# Fitting a helix to a bacterial PDZ domain-containing protein

A tyrosine in a target loop offers a binder both an aromatic ring to lean on and a backbone to hydrogen-bond with. It marks one end of our site on a bacterial PDZ domain-containing protein. Every structure and outcome here is a computational prediction, and none comes from an assay.

Target sequence: MAIAVDKLSAKPEFTKIVAQSNEGKSMGSVKVYVGTIPDYSYSGSGMKISGVKEGGPAEKGGLKAEDIIIKFGENEVKDIYGYMYAMSGYKPGDEVVVIVLRNNEEVPLNITLGSR

Starting minibinder, 89 residues: DEFEELFEELEKKVEKRAKKILRKAPRTLRKELEKILKKKMKKLEDEMEEVIEENGDEDDIDFVREDLQLLIAIFFKEIKERIKKLKKQ

Folding the sequences together gives this model.
């Protein structure tokens, strides 16, 4: 099991951060659900989605396939790590403004985050 | 088991895409890339199993699916970074 140790970058340790918190279920209990489906082939800036879960928070907020998430709340999203880091700052039921690139235009969307 | 079916579904998609990446890689890098892919695939499978174990009592498969899909996205990002490193060596 690899633990990210790079202090200057967000690492893919969102789930590991939750596992390392041995002070009960606080991090695991407050993990949010957005309902995005990542595009595994995209390598540009931001996080491109290939779709959204039907009926989920992303769909309800107006996210669509081919959107590129570039900002999540107050956090810029430059890659999948930035997306996961931004999610960790919220709780279920929070409303967050997500900015996507859609047809090369910035589109602000209001998303109400889900829970388990 | 619903989670076992999810694991297998996603693992098949990962394997298929990984094989495509290997076939498209420069021939001089394929043996080393294959070693890297095998090692990182095992790591990914372990991480996916851990997510399922930690969240299996939740019964919400959509939540677990999102977590697994994020892990898979990270896996492919790391593969792309590793390929860039191999090309510079």
């Amino acid at each position: 099991m690899a633990i990210a140790v790079d202090k200057l970058s967000a690492k893919p340790e969102f789930t590991k951060i939750v596992a390392q918190s041995n002070e009960g279920k606080s991090m695991g209990s407050v993990k949010v659900y957005v309902g995005t489906i990542p595009d595994y082939s995209y390598s540009g800036s931001g996080m491109k989605i290939s779709g959204v879960k039907e009926g989920g928070p992303a769909e309800k907020g107006g996210l669509k396939a081919e959107d590129i998430i570039i900002k999540f709340g107050e956090n810029e999203v430059k890659d999948i790590y930035g997306y996961m880091y931004a999610m960790s700052g919220y709780k279920p039921g929070d409303e967050v403004v997500v900015i996507v690139l859609r047809n090369n235009e910035e589109v602000p969307l209001n998303i109400t985050l889900g829970s388990r | 088991d619903e989670f076992e079916e999810l694991f297998e579904e996603l693992e098949k998609k990962v394997e298929k895409r990984a094989k495509k990446i290997l076939r498209k890689a420069p021939r001089t890098l394929r043996k080393e890339l294959e070693k890297i892919l095998k090692k990182k695939m095992k790591k990914l499978e372990d991480e996916m199993e851990e997510v399922i174990e930690e969240n299996g009592d939740e019964d919400d498969i959509d939540f677990v699916r999102e977590d697994l899909q994020l892990l898979i996205a990270i896996f492919f990002k790391e593969i792309k970074e590793r390929i860039k490193k191999l090309k510079k060596q």

The binder's third helix runs from target Tyr33 and Arg116, across a hydrophobic patch around target Ile80, to that loop tyrosine, Tyr40. Each candidate mutates the current lead, the best binder so far, and is compared with it.

## The hydrophobic patch and its surroundings

What does V51Y+E58D+E78P do, given that binder Val51 and Glu58 have no lasting target contact and Glu78 only grazes target Tyr81? It scores far below the starting design. No reliable pose emerges. Proline may disrupt the third helix, though its effect is not isolated.

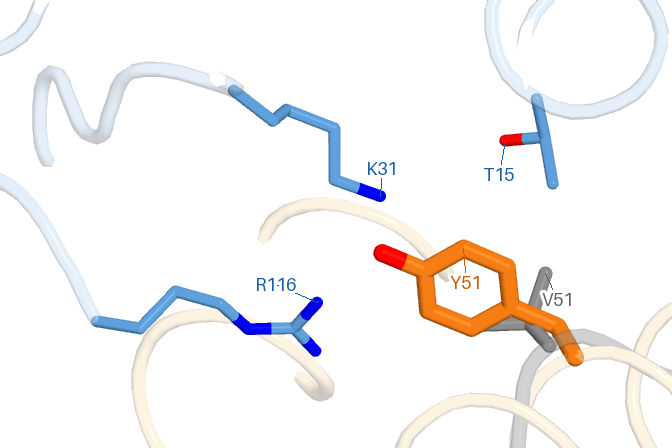
V51Y is overlaid on the earlier pose near target Thr15, Lys31 and Arg116, with the old side chain gray, the new one orange and target residues blue. Dashes in these pictures mark polar contacts in a single prediction; some don't hold up in repeat predictions, and the text doesn't count them.

How about E58R+F76Y, which changes the same free glutamate and a phenylalanine resting on target Tyr40? The pair is predicted to weaken binding. Binder Tyr76 keeps the ring contact and Arg58 brushes target Ser29 and Arg116. The binder shifts, gaining a hydrogen bond to target Ser43 but losing one to Arg116, which the new arginine may repel.

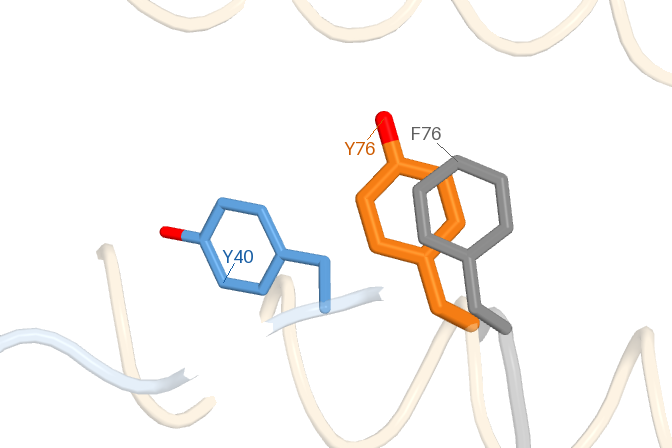
F76Y is shown beside target Tyr40.

Binder Ile74 sits against target Ile80 and Tyr81, so what follows from I74F? The mutation is predicted to be strongly deleterious. The ring meets target Ile17 and Tyr81, and the displaced binder loses contacts with target Tyr40 and Arg116. Phenylalanine is probably too bulky here.

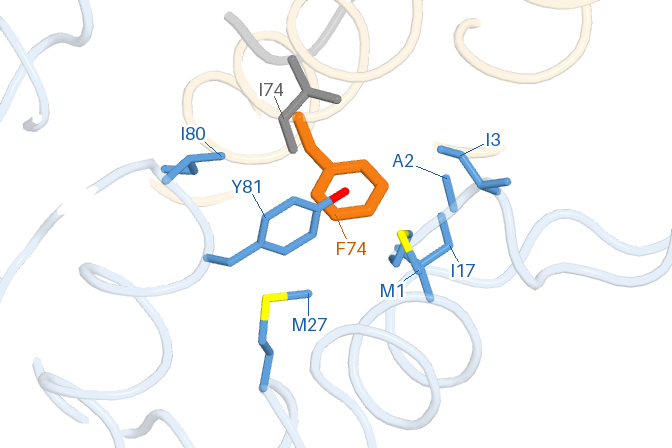
I74F is shown with target Ile17, Met27, Ile80 and Tyr81.

What if I74D+K77G replaces that isoleucine along with the lysine lying on target Asp79, Ile80 and Tyr81? This candidate scores far below the current lead and cannot be placed with confidence. Burying a carboxylate is probably costly, while glycine removes packing and may loosen the helix.

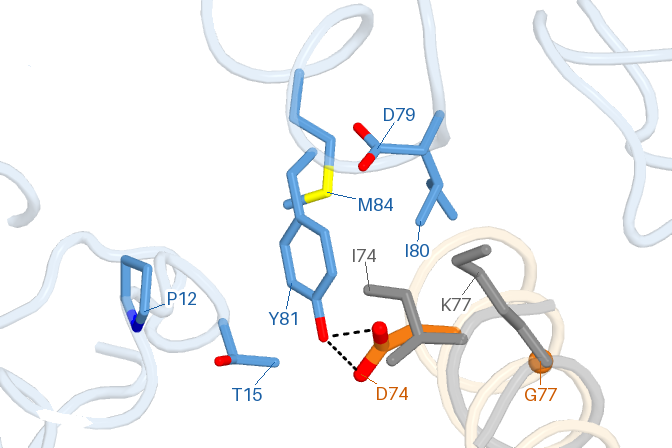
I74D+K77G is shown with target Asp79, Ile80, Tyr81 and Met84.

Does V51W matter, at a second-helix position with no steady partner? It is predicted to be neutral and is not kept. Tryptophan reaches target Val18, but the binder moves and gives up contacts with target Tyr33, Tyr40 and Arg116, perhaps cancelling the gain.

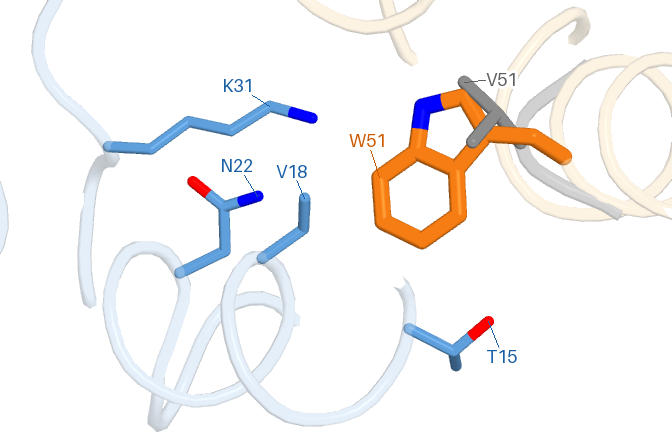
V51W is shown near target Thr15, Val18, Asn22 and Lys31.

## The loops on either side

Binder Glu66 hydrogen-bonds to the backbone of target Val34, Gly35 and Thr36, while binder Ile72 touches target Tyr40. What happens with E66I+I72K? It is predicted to weaken binding greatly, and no dependable pose results. An isoleucine side chain cannot accept hydrogen bonds, a likely cause, although the lysine may contribute.

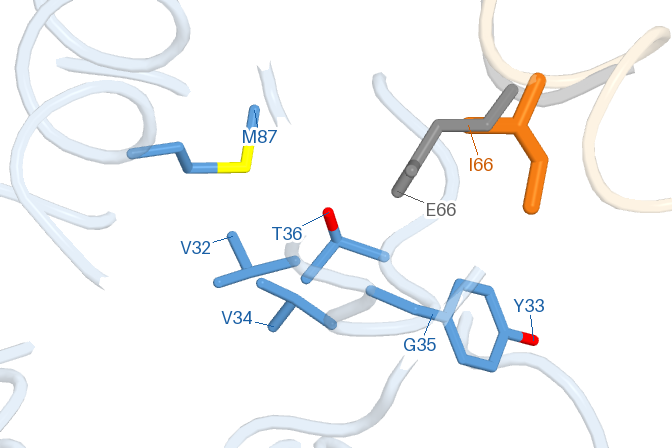
E66I is shown with target Tyr33, Val34, Gly35 and Thr36.

And D60N, at a binder loop residue with no regular target contact? It scores above the starting design and becomes the current lead. Asn60 finds no partner either, and binder Glu47 comes near the like-charged target Glu13, so the contacts do not explain the gain.

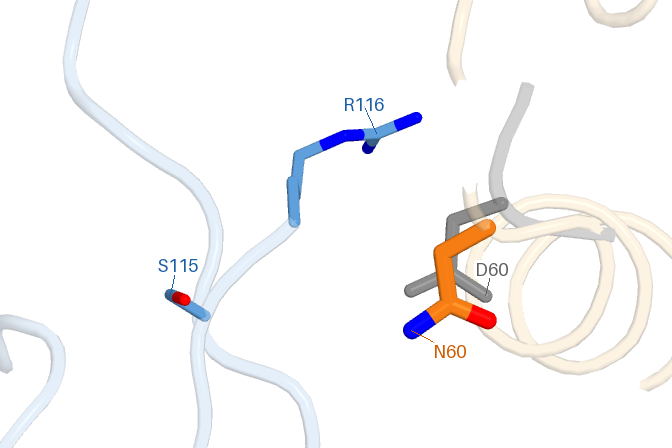
D60N is shown with target Ser115 and Arg116.

Binder Phe63 now lies against target Tyr33, Ser115 and Arg116, and binder Lys77 forms a salt bridge with target Asp79. How does F63Y+K77H fare? It is predicted to be beneficial, and both mutations are carried forward. Tyrosine keeps the packing and adds a hydrogen bond to the target Ser115 backbone. Histidine rests on target Asp79, Ile80 and Tyr81 without the salt bridge, and binder Leu70 reaches target Met87. These gains may outweigh lost backbone bonds to target Thr36 and Ser41.

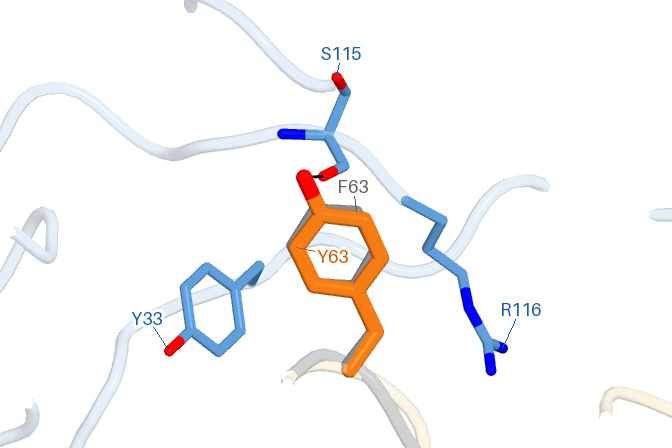
F63Y is shown with target Tyr33, Ser115 and Arg116.

What does K80R change, where lysine hydrogen-bonds to the backbone of target Tyr40 and Tyr42? It scores level with the current lead, so lysine stays. Arginine makes the same bonds, suggesting either donor serves. A new salt bridge from binder Glu66 to target Arg116 brings no evident advantage.

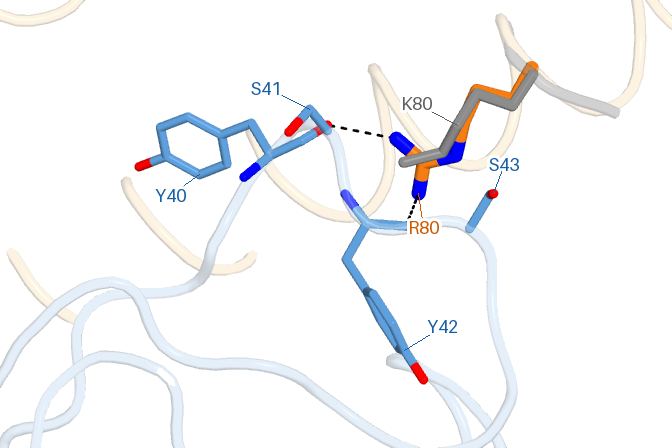
K80R is shown with target Tyr40, Ser41, Tyr42 and Ser43.

Binder Asp62 touches target Tyr33 and pairs with target Lys53, and binder Ile72 leans on target Tyr40. Where does D62Y+I72L land? It scores far below the current lead. Tyrosine still touches the lysine and leucine the ring, but the salt bridge is gone, as is another between binder Asp67 and target Lys31. Lost charge pairing is a plausible cause.

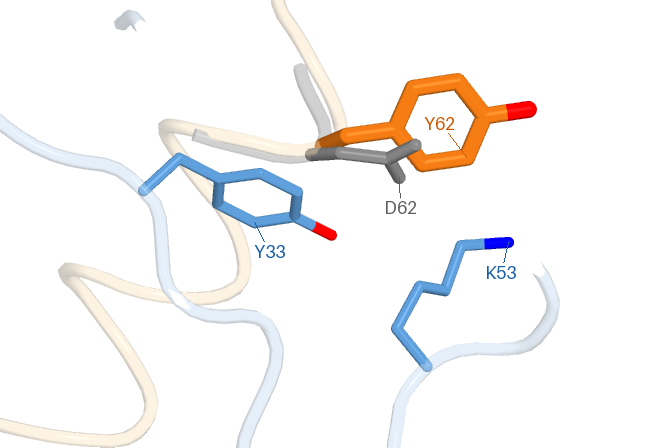
D62Y is shown with target Tyr33 and Lys53.

## Along the target's helical face

What comes of N55D+H77Y+K80I, which replaces an asparagine grazing target Arg116, the histidine over target Ile80 and Tyr81, and the lysine bonded to the target's Tyr40 loop? The set is predicted to be neutral and is left behind. Aspartate has no stable contact, tyrosine keeps histidine's partners, and isoleucine meets target Ser41 and Ser43 without the backbone bonds. Those bonds may be dispensable, or their loss offset.

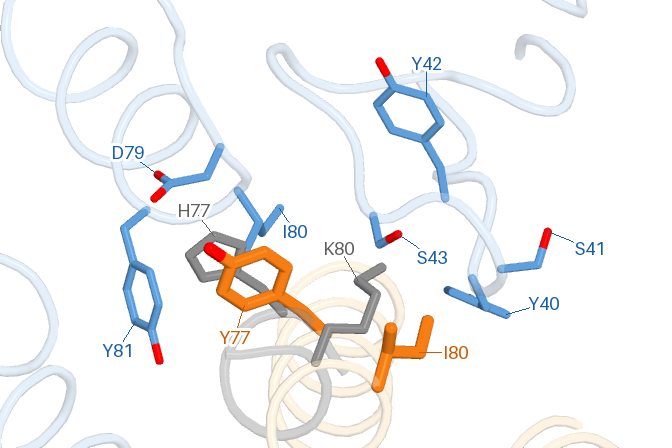
H77Y+K80I is shown with target Tyr40 to Ser43 and Asp79 to Tyr81.

Binder Leu71 contacts target Phe14, so what if L71R+H77Q changes it together with that histidine? The candidate scores about the same, and the current lead stands. Arginine skims target Met27 to Ser29, while glutamine still covers target Ile80 and Tyr81. Position 77 seems to accept varied side chains that preserve this packing.

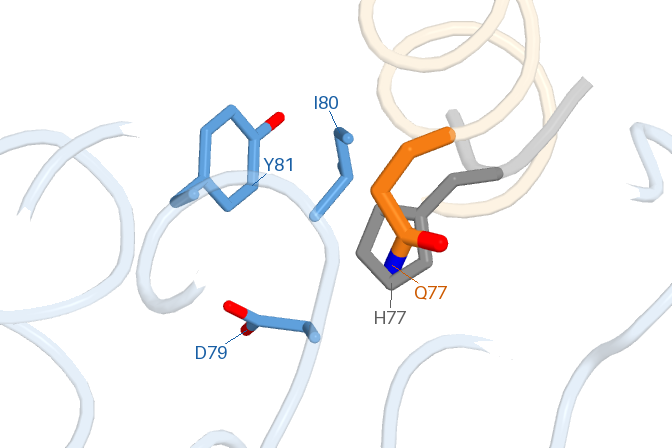
H77Q is shown with target Asp79, Ile80 and Tyr81.

Binder Ile74 now touches target Phe14, Ile80, Tyr81 and Met84, and binder Glu78 hydrogen-bonds to that tyrosine. What should we expect of I74A+E78D? It is predicted to strengthen binding, and both mutations are kept. Alanine still meets target Ile80 and Tyr81, aspartate both bonds to and rests against Tyr81, and binder Glu66 regains the target Thr36 backbone. Shorter side chains may let the helix settle better, consistent with the phenylalanine result.

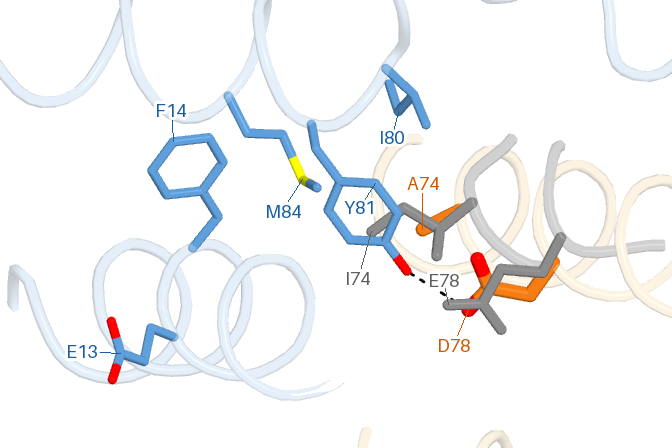
I74A+E78D is shown with target Phe14, Ile80, Tyr81 and Met84.

## The rim of the interface

Does reversing a charge with K43E register, when this second-helix lysine has no persistent target contact? It is predicted to be neutral and is not adopted. Glutamate also stays clear of the target, which probably explains the indifference.

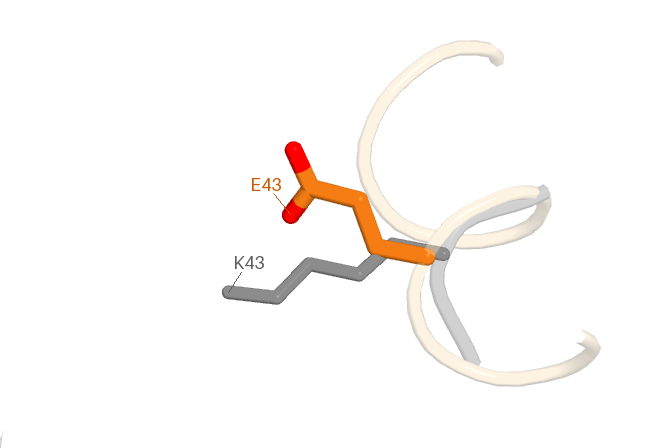
K43E is shown with no target residue close enough to draw.

Binder Tyr63 now lies on target Lys31 and Arg116, and binder Phe76 on target Tyr40. What about Y63D+F76L? The pair is predicted to be highly deleterious. Aspartate touches target Tyr33 instead, while leucine stays on Tyr40. Lost aromatic surface is a likely reason, at either position or both.

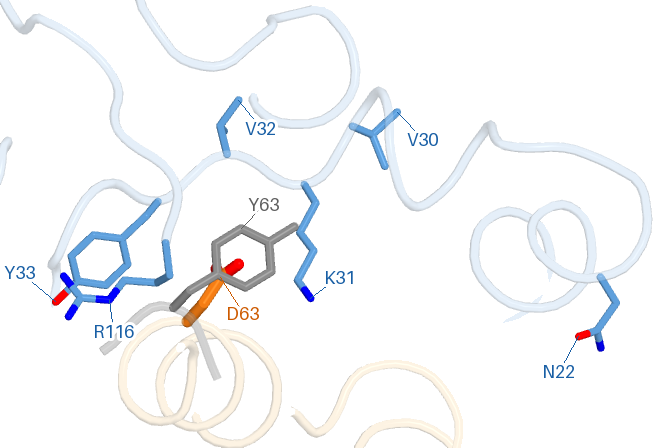
Y63D is shown with target Val30, Lys31, Tyr33 and Arg116.

How does K40Q+D67Q+F75Y compare, when binder Asp67 pairs with target Lys31 and binder Lys40 and Phe75 lack steady partners? It scores above the current lead and replaces it. Of the new residues, only Gln67 reaches the target, lightly, at Met27, Val30 and Val32. In the shifted pose, binder Tyr63 hydrogen-bonds to the target Val30 backbone and binder Glu66 to the target Thr36 side chain, which may more than repay the lost salt bridge.

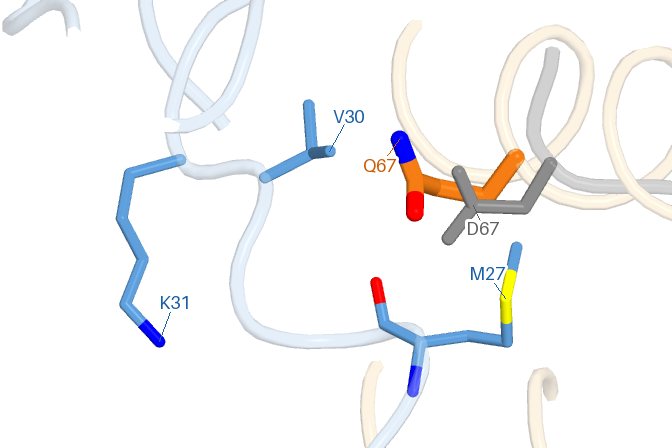
D67Q is shown with target Met27, Val30 and Lys31.

What is the effect of E53R+Q69R, where the glutamate has no settled contact and the glutamine rests on target Pro38? It is predicted to weaken binding. Binder Arg53 stays free and Arg69 spans target Ile37 and Pro38, but binder Glu66 loses its bond to the target Thr36 side chain. The longer residue may nudge the helix out of place.

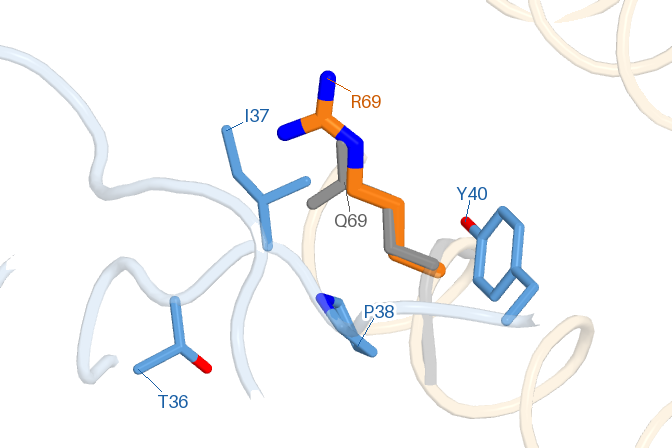
Q69R is shown with target Thr36, Ile37, Pro38 and Tyr40.

How does K80R behave in this background, with lysine still bonded to the backbone of target Tyr40 and Tyr42? Again it is predicted to be neutral, and lysine stays. Arginine preserves those bonds and touches target Ser41 in place of Ser43, apparently an even trade.

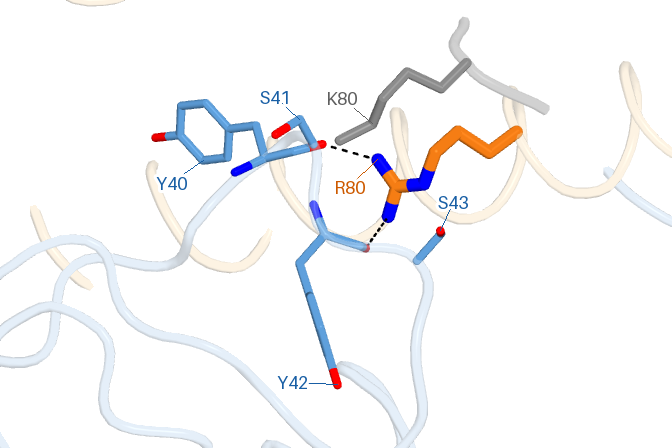
K80R is shown beside target Tyr40, Ser41, Tyr42 and Ser43.

## The whole interface

The best design carries K40Q+D60N+F63Y+D67Q+I74A+F75Y+K77H+E78D. It scores far above the start, with a confidently predicted interface.

Final sequence: DEFEELFEELEKKVEKRAKKILRKAPRTLRKELEKILKKQMKKLEDEMEEVIEENGDEDNIDYVREQLQLLIAAYFHDIKERIKKLKKQ

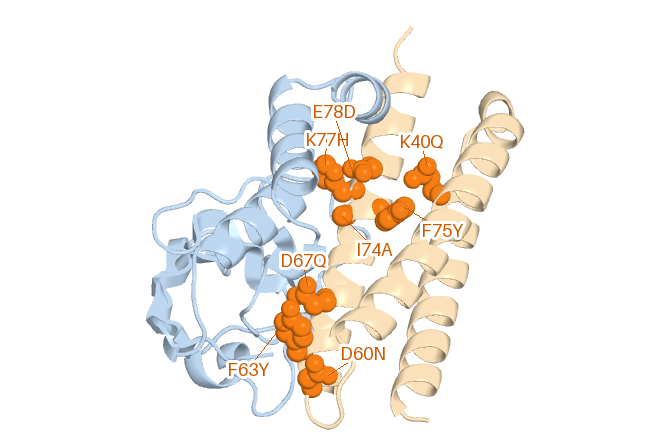
The final complex shows the target in pale blue and the binder in pale orange, with side chains that differ from the start as orange spheres.

What does this target want from a binder? The predictions favor a helix with polar anchors around a compact hydrophobic centre. At one end, they favor carboxylates at binder position 62, for target Lys53, and at 66, for the target backbone from Val34 to Thr36. A tyrosine at binder position 63 supplies both packing and a hydrogen bond.

In the centre, binder Leu70 covers target Tyr83, Met84 and Met87, while small residues at binder positions 73 and 74 fit against target Ile80. Binder Gln69 and Ile72 meet target Pro38 and Tyr40, and binder His77 and Asp78 engage target Tyr81. Binder positions 77 and 80 appear tolerant, with either lysine or arginine at 80 reaching the target's loop backbone.

The clearest thing to avoid is aromatic bulk at binder position 74. Combined mutations also argue, less directly, against charge there, proline or glycine in the contact helix, arginine at 69, and removing the acids at 62 and 66 or the rings at 63 and 76.